User: The target is a phage major tail protein of the TP901-1 family, from Bacillota.

Target sequence: MSVIQGKRIVYLYRLLDEAKTNDATAIAFTTENSTSISSDSDTVSTKSGSIRVPKDPETEIKATAIFSSENDEIAKKIKSAVMNGEMLEIWEANLDAPGDDTNEGKFAATYYHGYGTSYELTSNSEDHAEVALEFAIDGKGVDGYATISDEQQAIADLVFKDTKKDTSGE

Starting nanobody, numbered sequentially: EVQLVESGGGLVQAGGSLRLSCAASGSTFNILNMGWYRQAPGKQRVVVASILLSGSTYYSNSVKGRFTISRDNAKNTVYLQMNSLKPEDTAVYYCWLLESFDADYWGQGTQVTVSS

Every structure and effect here is predicted, and none is measured.

Tell me whether the swaps N33R and F101W affect how the nanobody binds.

Reply: They seem to: predicted binding weakens sharply. In the starting design, our template, CDR1 residue Asn33 hydrogen-bonds to the target's Tyr111 and His113. Phe101 in CDR3 nestles among target residues including Trp91, Tyr111 and Tyr145. The larger replacements may crowd these sites, but the variant has no reliable pose, and neither swap can be singled out.

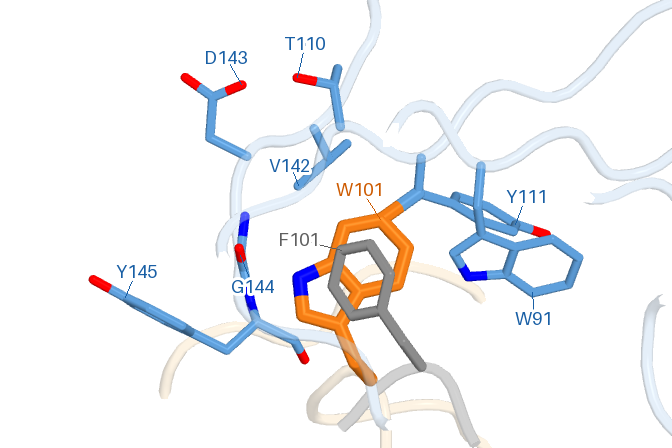
F101W is shown with the old side chain gray, the new one orange and target residues, including Trp91, Tyr111 and Tyr145, blue. The close-ups each come from a single predicted structure, whose polar contacts are dashed; the text goes by what most predictions agree on, which may be fewer bonds.

User: Should S100I be avoided?

Reply: Yes, modelled binding drops steeply. Ser100 in CDR3 only grazes the target's Lys106, Tyr145 and Ala146, yet isoleucine leaves the docking uncertain. Such light contacts don't explain the loss; perhaps a branched, nonpolar side chain disturbs the loop.

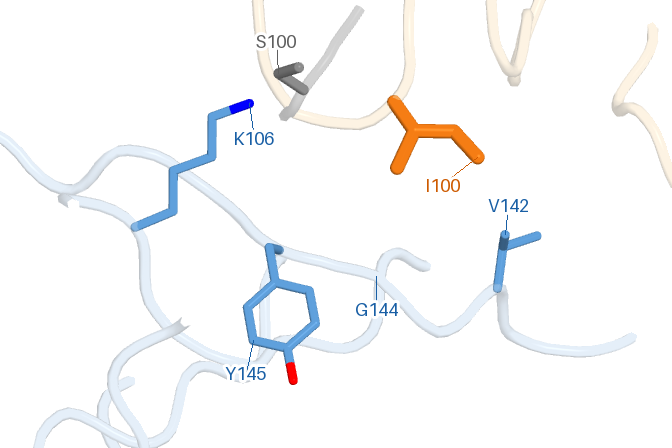
S100I is shown with target Lys106, Val142, Gly144 and Tyr145.

User: Does the variant with N33S and L53I bind more tightly or more loosely than the template?

Reply: Much more loosely, by prediction, and with no dependable pose. Serine may be too short to keep the hydrogen bonds of binder Asn33, while isoleucine reshapes the CDR2 side chain resting on target Val142. Either could be responsible.

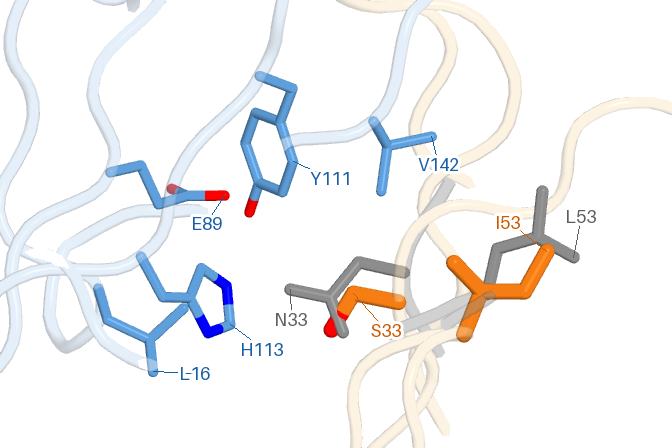
N33S and L53I appear with target Tyr111, His113 and Val142.

User: What would you expect N33L alone to do to binding?

Reply: Probably weaken it greatly, as the predicted complex becomes unreliable. Leucine is about the size of asparagine, but its side chain cannot hydrogen-bond to target Tyr111 or His113. That suggests the polar amide matters here.

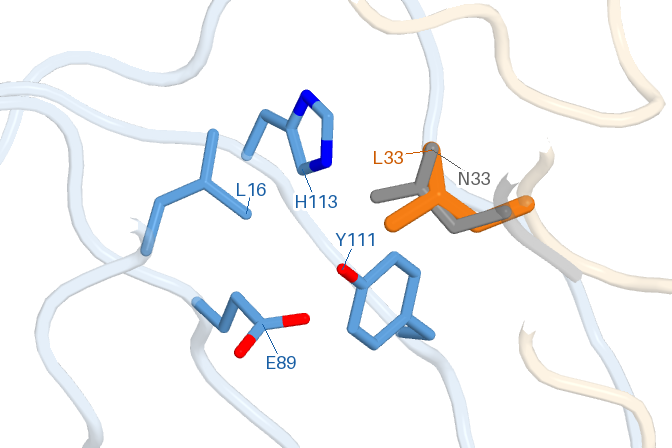
N33L is shown with target Leu16, Glu89, Tyr111 and His113.

User: Tell me whether E99R with F101P affects binding.

Reply: It seems to: computed binding is far weaker. In CDR3, Glu99 has no lasting contact with the target, whereas Phe101 packs broadly and hydrogen-bonds through its backbone to target Trp91. The pair reverses a charge and trades an aromatic ring for a backbone constraint, with no trustworthy pose to show which matters.

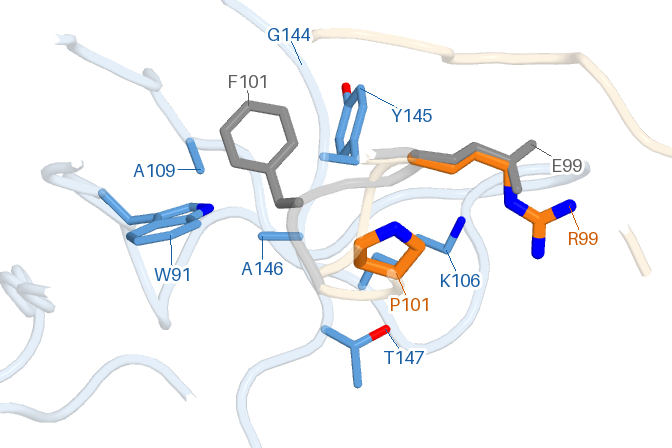
F101P and E99R are laid onto the template's pose, with target Trp91, Lys106 and Tyr145.

User: Should N33H with F101K be avoided?

Reply: Yes, predicted binding falls a long way, and the nanobody's placement becomes doubtful. Histidine may not reproduce the amide's bonds to target Tyr111 and His113, and lysine brings a charge to a largely aromatic patch. Their effects can't be separated.

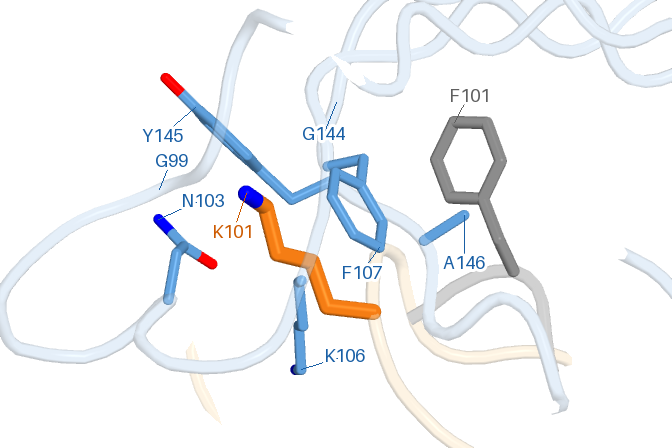
F101K is overlaid on the template's pose, with target Lys106, Phe107 and Tyr145.

User: With L52D and S56K, is binding tighter or looser than the template's?

Reply: Far looser in the prediction, which settles on no clear pose. In CDR2, Leu52 lies against target Tyr111 and His113, while Ser56 only brushes target Asp138 and Gly139. Burying aspartate against those rings is plausibly costly, though the lysine may contribute.

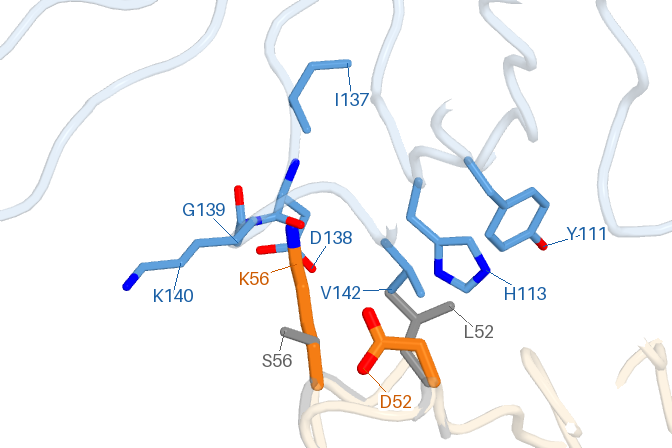
L52D and S56K are laid onto the template's pose, with target Tyr111, His113 and Asp138.

User: What would you expect from N33S together with F101A?

Reply: Probably weaker binding, though the predicted loss is milder than in the earlier trials. Shrinking both side chains presumably sacrifices hydrogen bonds to target Tyr111 and His113 and packing around target Trp91. The new pose is too uncertain to explain the smaller penalty.

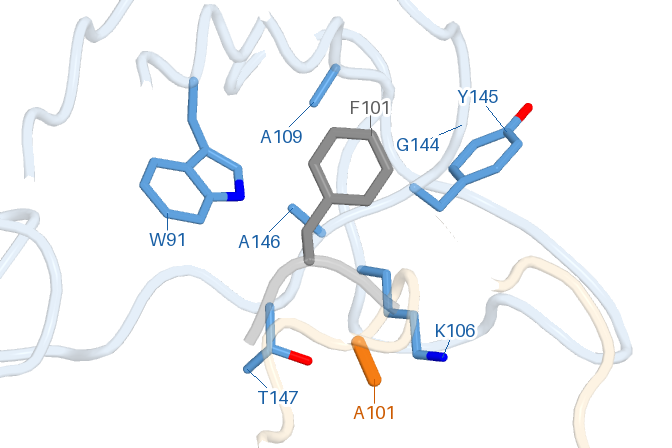
F101A is overlaid on the template's pose, with target Trp91, Ala109 and Tyr145.

User: Tell me whether S50D with F101Y affects binding.

Reply: It seems to: modelled binding weakens greatly, leaving no credible docking. Ser50 in CDR2 lightly touches target Leu16 and His113, where a charge may be hard to accommodate. Tyrosine adds a hydroxyl to the binder's closely packed ring at 101, which could also hurt.

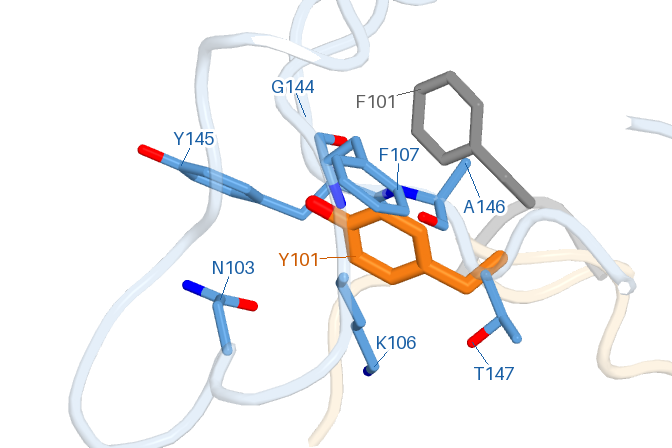
F101Y is laid onto the template's pose, with target Lys106, Phe107 and Tyr145.

User: Should S100A with D102P be avoided?

Reply: Yes, computed binding drops heavily, and the new contacts are unclear. Binder Ser100 makes only glancing contact, but its CDR3 neighbour Asp102 rests on target Thr147 and hydrogen-bonds to it. The swaps remove both polar side chains, and proline may also bend the loop unfavorably.

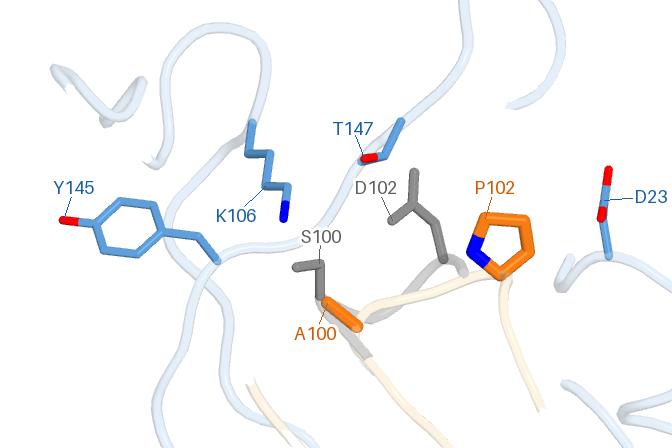
D102P and S100A appear with target Asp23, Lys106, Tyr145 and Thr147.

User: Does the variant with E99K and F101P bind more tightly or more loosely than the template?

Reply: More tightly, by prediction, so it becomes the template. Binder Pro101 sits against target Leu12, Trp91 and Ala146, a smaller, shifted patch compared with phenylalanine's, while binder Lys99 just skims target Tyr145. The binder's Trp96 gains packing with target Glu89, and its Leu98 with target Trp91, although its Asp102 loses the hydrogen bond to target Thr147.

Proline may shape CDR3 so that its neighbours fit better. Yet it fares badly alongside Arg99, and the contacts don't explain why lysine and arginine differ so much.

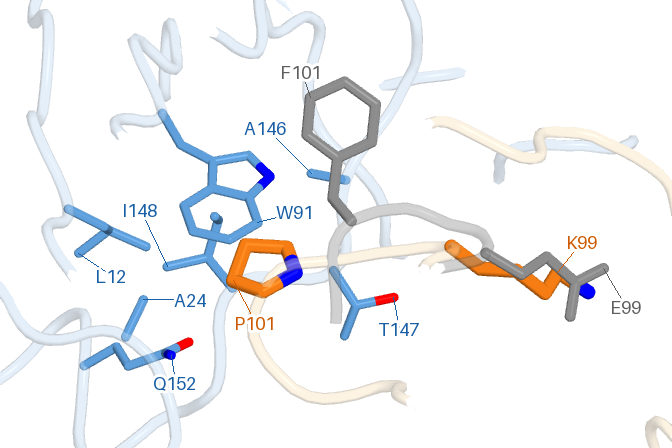
F101P and E99K are shown with the old binder laid onto the new pose, beside target Leu12, Trp91 and Ala146.

User: What would you expect F29L with S100V to do to this template's binding?

Reply: Probably weaken it severely; no convincing complex is predicted. Phe29 in CDR1 has no steady partner, and binder Ser100 now grazes target Trp91, Ala146 and Thr147. Valine branches near the backbone like the isoleucine tried earlier, which casts suspicion on position 100 without isolating it.

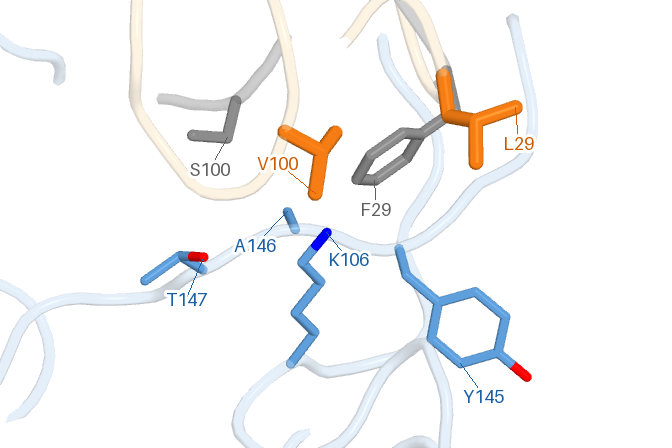
S100V and F29L are overlaid on the template's pose, with target Lys106, Tyr145, Ala146 and Thr147.

User: Tell me whether S50L with W96H affects binding.

Reply: It seems to: predicted binding is much weaker, and the pose is in doubt. Trp96, at the base of CDR3, covers target Leu16, Ala19 and Glu89. Histidine offers a smaller, more polar surface, while leucine at binder position 50 might crowd target Leu16 and His113.

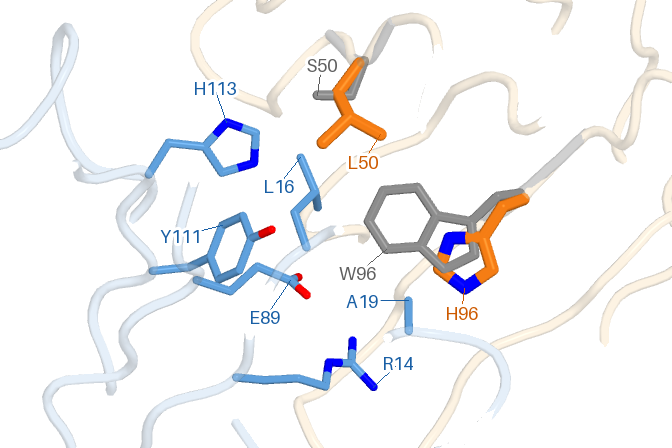
W96H and S50L are laid onto the template's pose, with target Leu16, Ala19, Glu89 and His113.

User: Should S56Q with W96Y be avoided?

Reply: Yes, modelled binding drops sharply, with no secure placement. Binder Ser56 scarcely reaches target Gly139 and Lys140, so replacing the well-packed Trp96 of the binder looks the likelier cause, though this trial alone cannot establish that.

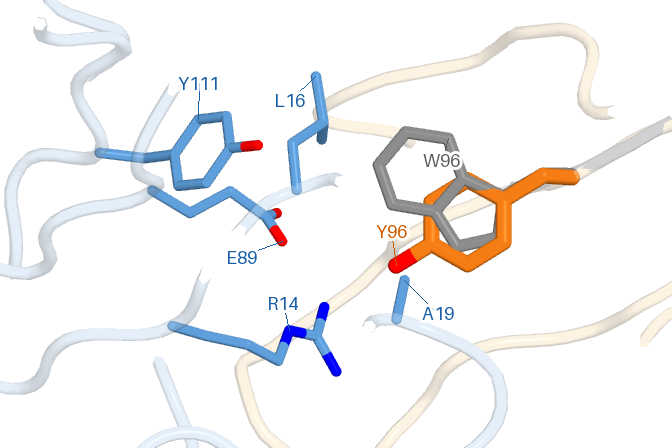
W96Y is overlaid on the template's pose, with target Leu16, Ala19 and Glu89.

User: With F29S and L53S, is binding tighter or looser than the template's?

Reply: Tighter in the prediction, and both swaps join the template. Binder Ser29, like the phenylalanine, has no persistent target contact here. Binder Ser53 only brushes target Val142, where leucine packs against it. The contacts don't account for the gain; small polar residues may simply suit these loop positions, and neither swap can take sole credit.

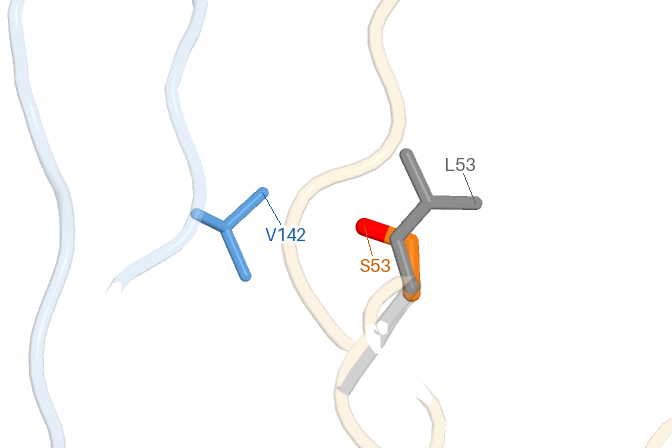
L53S is shown with target Val142.

User: What would you expect W96Y to do by itself?

Reply: Probably weaken binding greatly, and the predicted pose is again unreliable. This time the loss belongs to position 96 alone. Tyrosine's single ring apparently cannot replace tryptophan's broad double ring against target Leu16, Ala19 and Glu89.

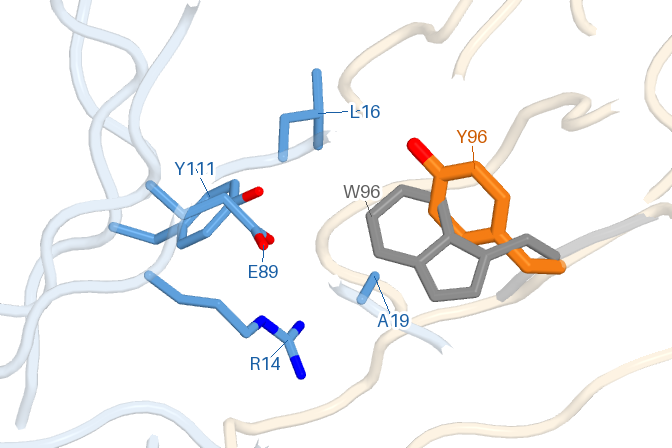
W96Y is laid onto the template's pose, with target Arg14, Leu16, Ala19 and Glu89.

User: Tell me whether K99E affects binding.

Reply: It seems to: predicted binding improves, so the return to glutamate is kept. Either residue only grazes target Tyr145, and the contact changes lie elsewhere. Binder Ser100 gains hydrogen bonds to the backbone and side chain of target Thr147. Binder Asn30 trades a hydrogen bond with target Asn103 for one with the backbone of target Tyr145. Glutamate may help the loops settle, perhaps because its charge suits target Lys106, though no salt bridge between them appears.

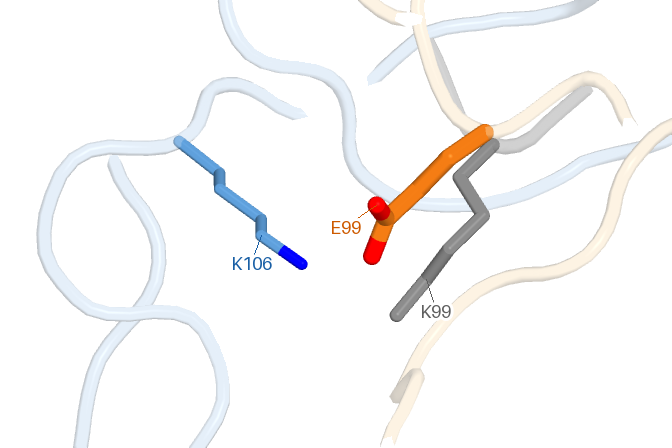
K99E is shown with target Lys106.

User: Which design is best overall?

Reply: The one carrying F29S, L53S and F101P, with the original Glu99 restored. It is predicted to bind far better than the starting nanobody, and its interface is modelled with confidence.

Final sequence: EVQLVESGGGLVQAGGSLRLSCAASGSTSNILNMGWYRQAPGKQRVVVASILSSGSTYYSNSVKGRFTISRDNAKNTVYLQMNSLKPEDTAVYYCWLLESPDADYWGQGTQVTVSS

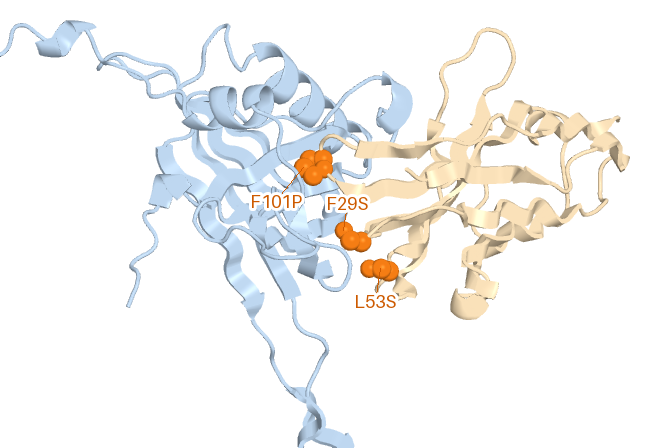
The whole final complex is shown with the target pale blue, the binder pale orange and the side chains that differ from the start as orange spheres.

User: What does this target want from a binder?

Reply: The predictions favor nonpolar packing combined with well-placed hydrogen bonds. The clearest preferences, each backed by a single swap, are tryptophan at binder position 96 against target Leu16, Ala19 and Glu89, asparagine at 33 bonding to target Tyr111 and His113, and a small polar serine at 100 beside target Thr147. Glutamate is also preferred to lysine at 99.

Proline at binder position 101, against target Leu12 and Trp91, and serines at 29 and 53 are favored, though only tested in combinations. The best design also keeps Leu52 on target Tyr111 and His113, and Asp102 bonded once more to target Thr147. Other contacts go untested: binder Leu32 and Leu98 lie on target Trp91 and Tyr111, binder Asp104 forms a salt bridge with target Arg14, and framework residues Tyr37, Val47 and Trp106 line the target's stretch from Leu16 to Lys20.

The predictions argue against a smaller ring at binder position 96, loss of the amide at 33 and branched nonpolar side chains at 100. With less certainty, since the swaps come in pairs, they also disfavor aspartate at 50 or 52, arginine at 99 and proline at 102.